Side-chain swaps in a nanobody against Escherichia coli MepK

The target is the peptidoglycan L,D-endopeptidase MepK from Escherichia coli O6:H1: TLSTPRPRILTLNNLHTGESIKAEFFDGRGYIQEELAKLNHFFRDYRANKIKSIDPGLFDQLYRLQGLLGTRKPVQLISGYRSIDTNNELRARSRGVAKKSYHTKGQAMDFHIEGIALSNIRKAALSMRAGGVGYYPRSNFVHIDTGPARHW

The starting binder is a nanobody of 119 residues: EVQLVESGGGLVQPGGSLTLSCAASGFTISFQYMAWYRQAPGKKRELVAGISTNGSADYMDSVKGRFTISRDNAKNSVYLQMNSLRAEDTAVYYCATALFLHGIYYRVWGQGTLVTVSS

Co-folded model of the target and the binder:
């Protein structure tokens, strides 16, 4: 039995804007630029209404993570891109917002998946060794990014 | 008690105008992305317009140039000015936001206000 390259599809809800998306961002041979553009808009800094190109590797991490979790449930996006101004405002009001956040580089997301324990999401993300993994149970999300493998 | 209450809907002729209002209670809108949605009979609810905390707005393509979303944080209210109305704008309009309370994210919806555009 041969393994055939497969389309990669993500389904997400944005918890702050109420938007939903289903995007086939990879067709089995390459990234689909129109679908990436839709995801970039979906992941935008909703506080400042600013768009940045998201590292497609982040979408690949999320897709792989859903495979490890055995789920097709929509991902509940809490935070994607943060402009530098938005990041600075959050840092001024809250502990734990990094000055050099991968969110400001379009390389990070905070999310959860309904019906799946955050600890299981964290374990699956850690097993990938694909980037940073942050665990925020009180805020009800896991952070992943395409930076160096590390966790907190 | 957390509440959003829409008002300002009604019957209007094509080309007419309406202003929808959304009054929030039980929380302050100052830190919230606020949005208007609509749902026409037999159709999915769709995002019409959203307004960021800094006042920047985004619109669905079919309403750009005709609708304006605004916020008044002092009155804890959001508005949707609808101009050049078309039959296709007929729908129940809802105001919405997201809150994080007791470890849970949930979306707060108003009851909706009906807009009918008919000759």
């Amino acid at each position: 039995t041969l393994s055939t390259p497969r389309p990669r599809i993500l389904t997400l809800n944005n918890l702050h804007t109420g938007e939903s998306i289903k995007a086939e961002f990879f067709d089995g041979r390459g990234y689909i630029q129109e679908e990436l553009a839709k995801l970039n808009h979906f992941f935008r800094d909703y506080r400042a209404n600013k768009i940045k190109s998201i590292d497609p590797g982040l979408f690949d991490q999320l897709y792989r993570l859903q495979g490890l979790l055995g789920t097709r449930k929509p991902v509940q996006l809490i935070s994607g891109y943060r402009s530098i101004d938005t990041n600075n405002e959050l840092r001024a009001r809250s502990r734990g917002v990094a000055k050099k956040s991968y969110h400001t580089k379009g390389q990070a997301m905070d999310f959860h998946i309904e019906g799946i324990a955050l600890s299981n999401i964290r374990k699956a993300a850690l097993s990938m060794r694909a980037g940073g993994v942050g665990y925020y149970p009180r805020s009800n999300f896991v952070h992943i990014d395409t930076g160096p493998a590390r966790h907190w | 008690e957390v509440q959003l209450v829409e008002s300002g809907g009604g019957l209007v002729q094509p080309g007419g105008s309406l202003t929808l209002s959304c009054a929030a209670s039980g929380f302050t809108i100052s830190f919230q992305y606020m949005a208007w949605y609509r749902q026409a009979p037999g159709k999915k609810r769709e995002l019409v317009a959203g307004i960021s905390t800094n006042g920047s707005a985004d619109y669905m393509d079919s309403v750009k140039g005709r609708f304006t979303i605004s916020r008044d944080n002092a009155k804890n209210s959001v508005y949707l000015q609808m101009n050049s109305l078309r039959a296709e704008d007929t729908a129940v309009y809802y105001c919405a936001t997201a809150l994080f309370l007791h470890g849970i994210y949930y979306r707060v919806w108003g009851q909706g206000t009906l807009v009918t555009v008919s000759s």

Residues are numbered sequentially along each chain, not by an antibody scheme. All structures and binding outcomes here are model predictions, and experiments might show something different.

The site includes the target's L15 to E19, its loop from R44 to N49, and a patch around S139 and N140. The binder's CDR2 lies along the R44 loop, while Y33 of CDR1 rests against target T17 and Y46. CDR3 reaches target L15, H16, I78 and the S139 patch.

Trial 1 makes four swaps in the starting binder: Q32→E, N54→V, F100→L and I104→R. N54 touches target A48 and F100 touches target S139, while Q32 and I104 have no steady partner. Predicted binding appears diminished, so the start remains the working design. The variant has no reliably modelled pose, and no single swap can be blamed.

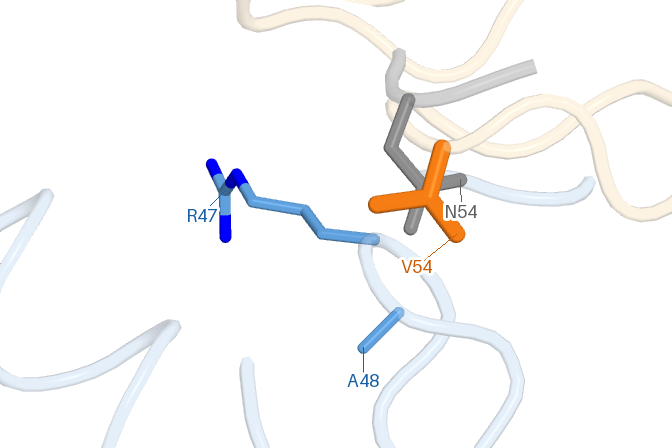
N54→V beside target R47 and A48, with the old side chain gray, the new one orange and target residues blue. In every panel, a dashed line is a polar contact in that particular model; a bond that most other predictions lack is treated as absent in the text.

Trial 2 combines N54→Y, A98→Q, F100→Q and Y105→V. N54 and F100 sit as before, A98 grazes target L15 and H16, and Y105 lies against target L15 and I78 while hydrogen bonding to the S139 backbone. In predicted binding, this is a large step backward. The variant cannot be placed with confidence, so its contacts offer no explanation.

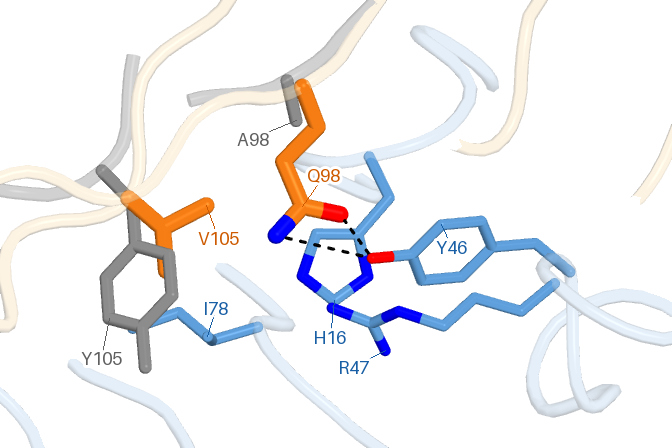
Y105→V and A98→Q near target H16, Y46, R47 and I78, with the old binder laid onto the new pose.

Trial 3 brings together N54→V, D58→T, I104→R and Y106→E. In CDR2, N54 meets target A48 and D58 forms a salt bridge with target R44. Neither CDR3 residue has a steady contact. The modelled complex is likely tighter, and all four swaps enter the working design.

V54 still rests on target A48, T58 only brushes target E19 and R44, and R104 lies against target S139 and N140. Binder F31, T53 and A98 gain contacts, while S52 and F100 lose some. The salt bridge seems dispensable in this combination, but no swap can take the credit alone. N54→V and I104→R also appear in trial 1, so their company matters.

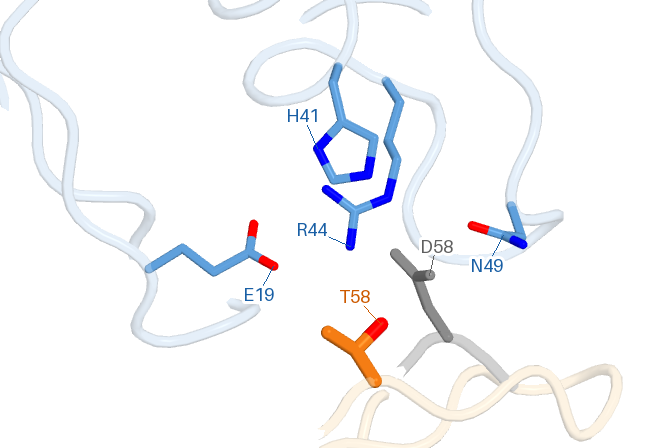
D58→T among target E19, H41, R44 and N49.

Trial 4 tests V54→W, replacing the valine on target A48. The predicted association is strongly disfavored relative to the working design. No dependable pose emerges, though a reasonable inference is that an indole is too bulky this close to the target loop.

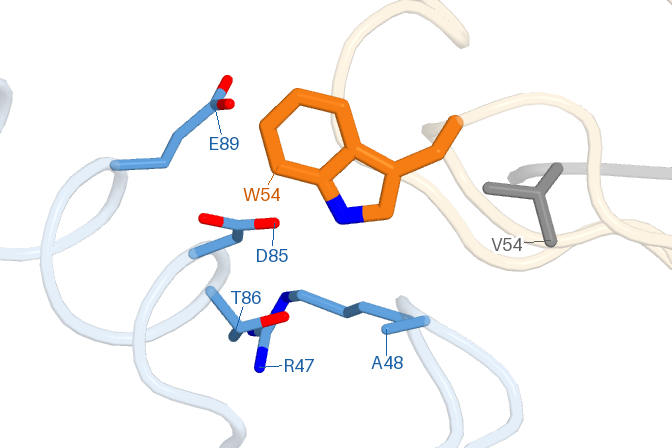
V54→W with target R47, A48, D85, T86 and E89.

Trial 5 makes T58→R, where threonine lightly touches target E19 and R44. The swap is predicted to lower affinity. Arginine forms a salt bridge with E19 and a hydrogen bond to target H41, but it also brings positive charge close to R44, and binder Y105 loses its packing against target L15 and I78. These costs may outweigh the new bonds.

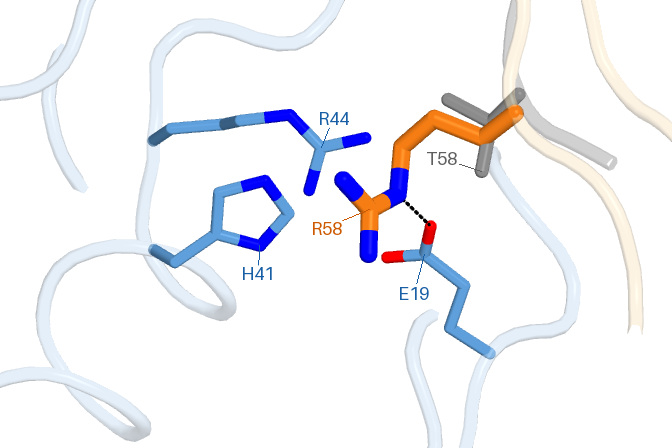
T58→R with target E19, H41 and R44.

Trial 6 turns to CDR1 with F31→N, replacing a ring that lies against E89 and R93 on a target helix. Computed binding appears unaffected, and the working design keeps F31. Asparagine hydrogen bonds to R93, while binder S52 takes over from T53 in holding target R47. The gains and losses may simply balance.

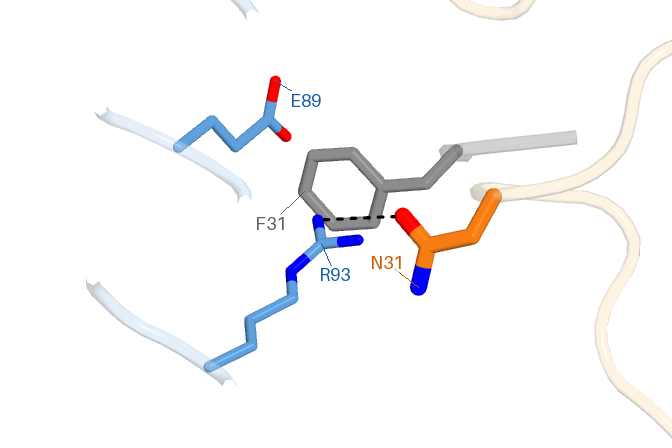
F31→N beside target E89 and R93.

Trial 7 replaces the same ring through F31→R. In terms of predicted binding, this is a step backward. Arginine still lies against target R93, but now two positive charges sit together. Repulsion is a plausible reason, since the neutral asparagine is tolerated.

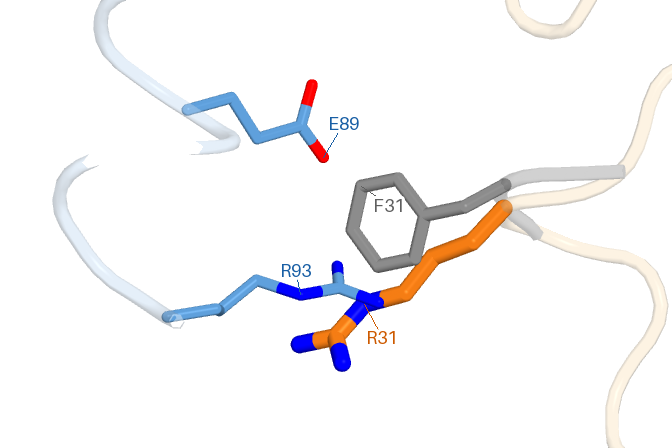
F31→R beside target E89 and R93.

Trial 8 makes Y105→Q in CDR3, where the tyrosine now nestles against target L15, H16 and I78. The modelled complex is likely much looser, and its geometry is uncertain. Glutamine can form hydrogen bonds, but it presumably cannot cover this largely nonpolar patch as a broad ring does.

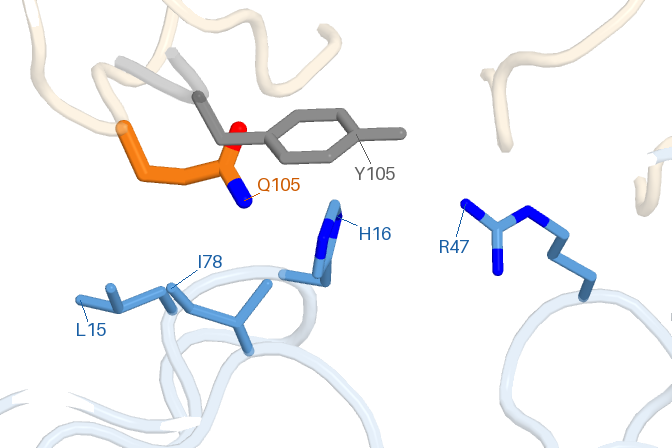
Y105→Q with target L15, H16, R47 and I78.

Trial 9 tries F31→Q, again removing the ring from target E89 and R93. The predicted association is on par with the working design, which stays unchanged. Glutamine finds no lasting partner. Elsewhere, binder R104 gains a salt bridge to target E114 and F100 regains target S139, while T53 and A98 lose contacts. The ring at position 31 therefore seems optional.

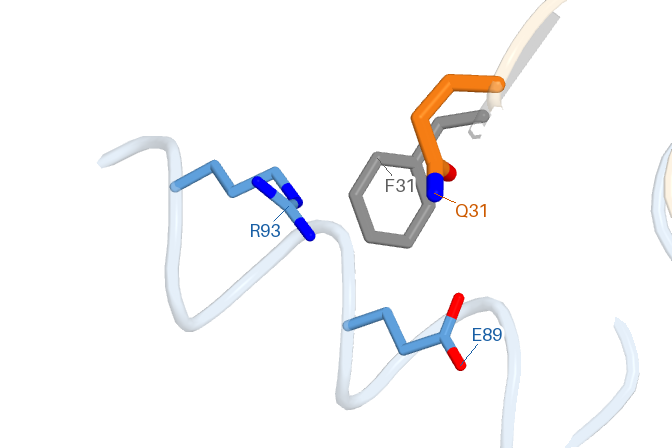
F31→Q beside target E89 and R93.

Trial 10 combines F31→V, S52→M, S56→L and Y105→N. F31 and Y105 sit as just described, S52 skims target Y46, R47 and N49, and S56 hydrogen bonds to N49. The variant is predicted to lower affinity sharply and has no trustworthy pose. Trial 8 makes the loss of Y105 a suspect, though the other swaps may contribute.

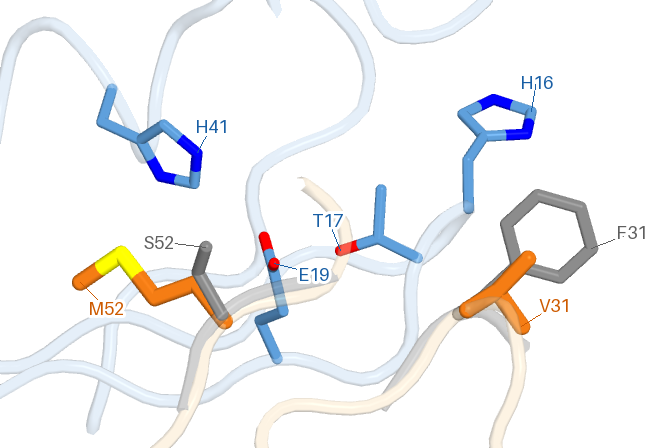
F31→V and S52→M with target H16, T17, E19 and H41, the old binder laid onto the new pose.

Trial 11 makes I29→F at a CDR1 position with no steady target contact. Predicted binding appears greatly enhanced, and F29 joins the working design. The phenylalanine has no steady contact either. Binder F100 regains target S139, while F31, T53 and S56 each lose a contact, which does not explain so large a gain. The ring might help set the shape of CDR1, but that is conjecture.

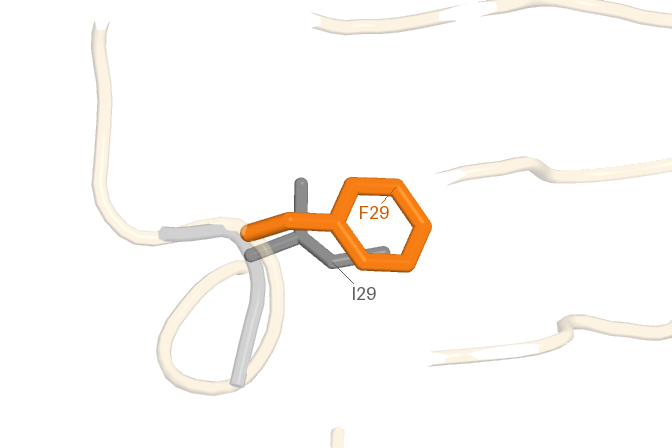
I29→F, with no target residue close enough to be drawn.

Trial 12 tests Y105→A, taking the ring away from target L15, H16 and I78. In computed binding, this is a long step backward from the working design. Alanine only grazes target L15 and S139, and binder V54 and F100 lose their packing. Together with the glutamine result, this suggests that the patch needs a large aromatic side chain.

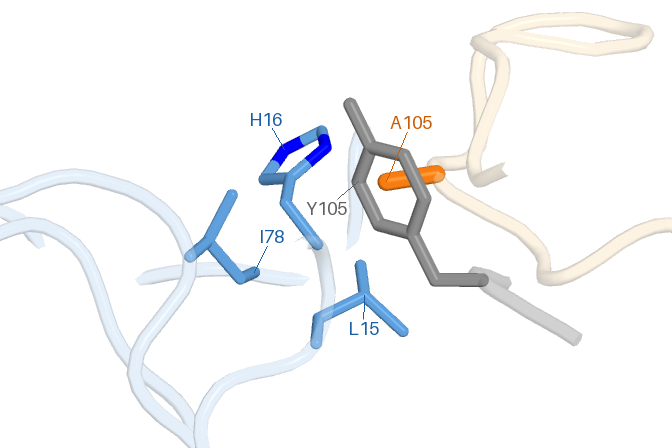
Y105→A with target L15, H16 and I78.

Trial 13 makes T58→Y, replacing the threonine that barely reaches target E19 and R44. The modelled complex is likely far looser. Tyrosine presses against target H41, R44 and N49 and hydrogen bonds to the last two, but binder V54 leaves target A48 and Y105 leaves target L15. As with arginine, a large residue here seems to win local contacts by unseating others.

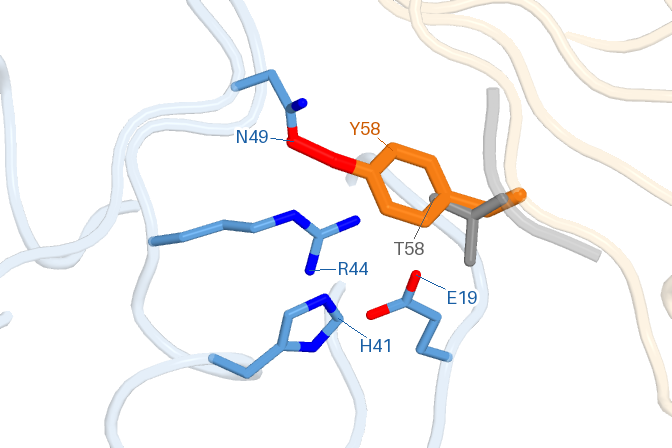
T58→Y among target E19, H41, R44 and N49.

Trial 14 tries F100→L in CDR3, where the ring rests on target S139. The predicted association is disfavored relative to the working design. Leucine keeps that contact and binder F31 gains several, but Y105 again slips from target L15. The phenylalanine may help hold CDR3 in place.

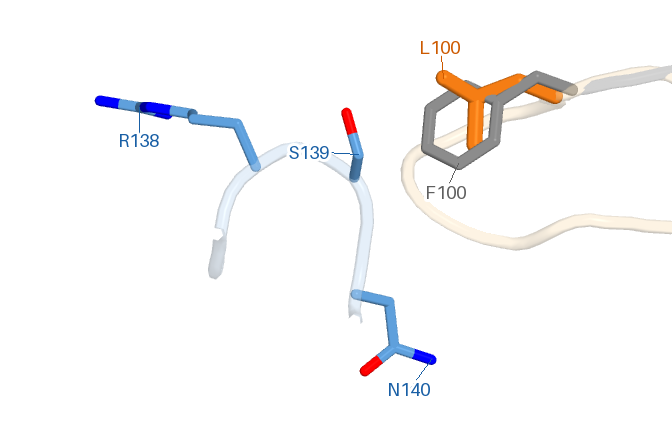
F100→L near target R138, S139 and N140.

Trial 15 makes A57→G in CDR2, where alanine has no steady partner on the target. The swap is predicted to enhance affinity and is carried forward. Glycine makes no steady contact either, so the contacts leave the gain unexplained. Its backbone freedom may let the loop settle more comfortably.

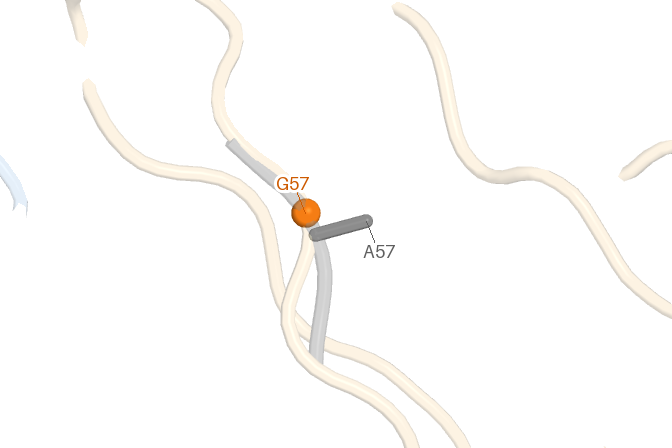
A57→G, with no target residue near enough to be shown.

The best design overall carries I29→F, N54→V, A57→G, D58→T, I104→R and Y106→E. It is predicted to bind far better than the start, with a confidently modelled interface: EVQLVESGGGLVQPGGSLTLSCAASGFTFSFQYMAWYRQAPGKKRELVAGISTVGSGTYMDSVKGRFTISRDNAKNSVYLQMNSLRAEDTAVYYCATALFLHGRYERVWGQGTLVTVSS

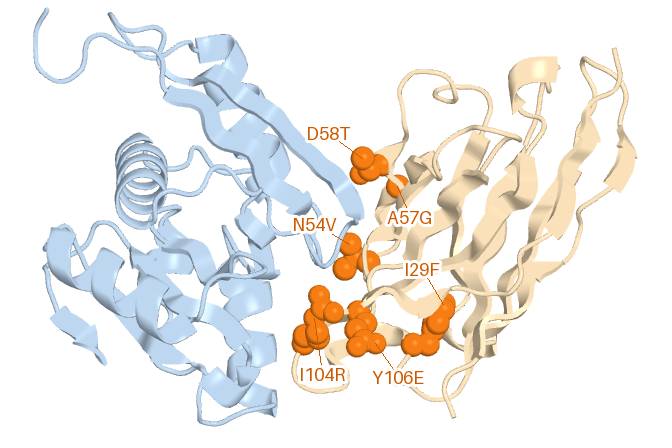
The final complex, with the target pale blue, the binder pale orange and side chains that differ from the start as orange spheres.

Against this target, the predictions favor a binder with aromatic residues in CDR3, above all Y105 on target L15, H16 and I78, and also F100 on target S139. In CDR2 they favor compact residues, with T53 bonding to the backbone of target R47, V54 on target A48, and threonine at position 58. Binder Y33 on target T17 and Y46 and the R104 salt bridge to target E114 add to the final interface, though neither is tested alone. Binder position 31 accepts phenylalanine or a neutral amide, and F29 and G57 are favored without steady contacts of their own.

The predictions disfavor removing the ring at binder position 100 or 105, adding bulk at 54 or 58, and placing positive charge beside target R93 or R44. New hydrogen bonds and salt bridges appear to be a poor trade when they come with Y105 slipping on its patch.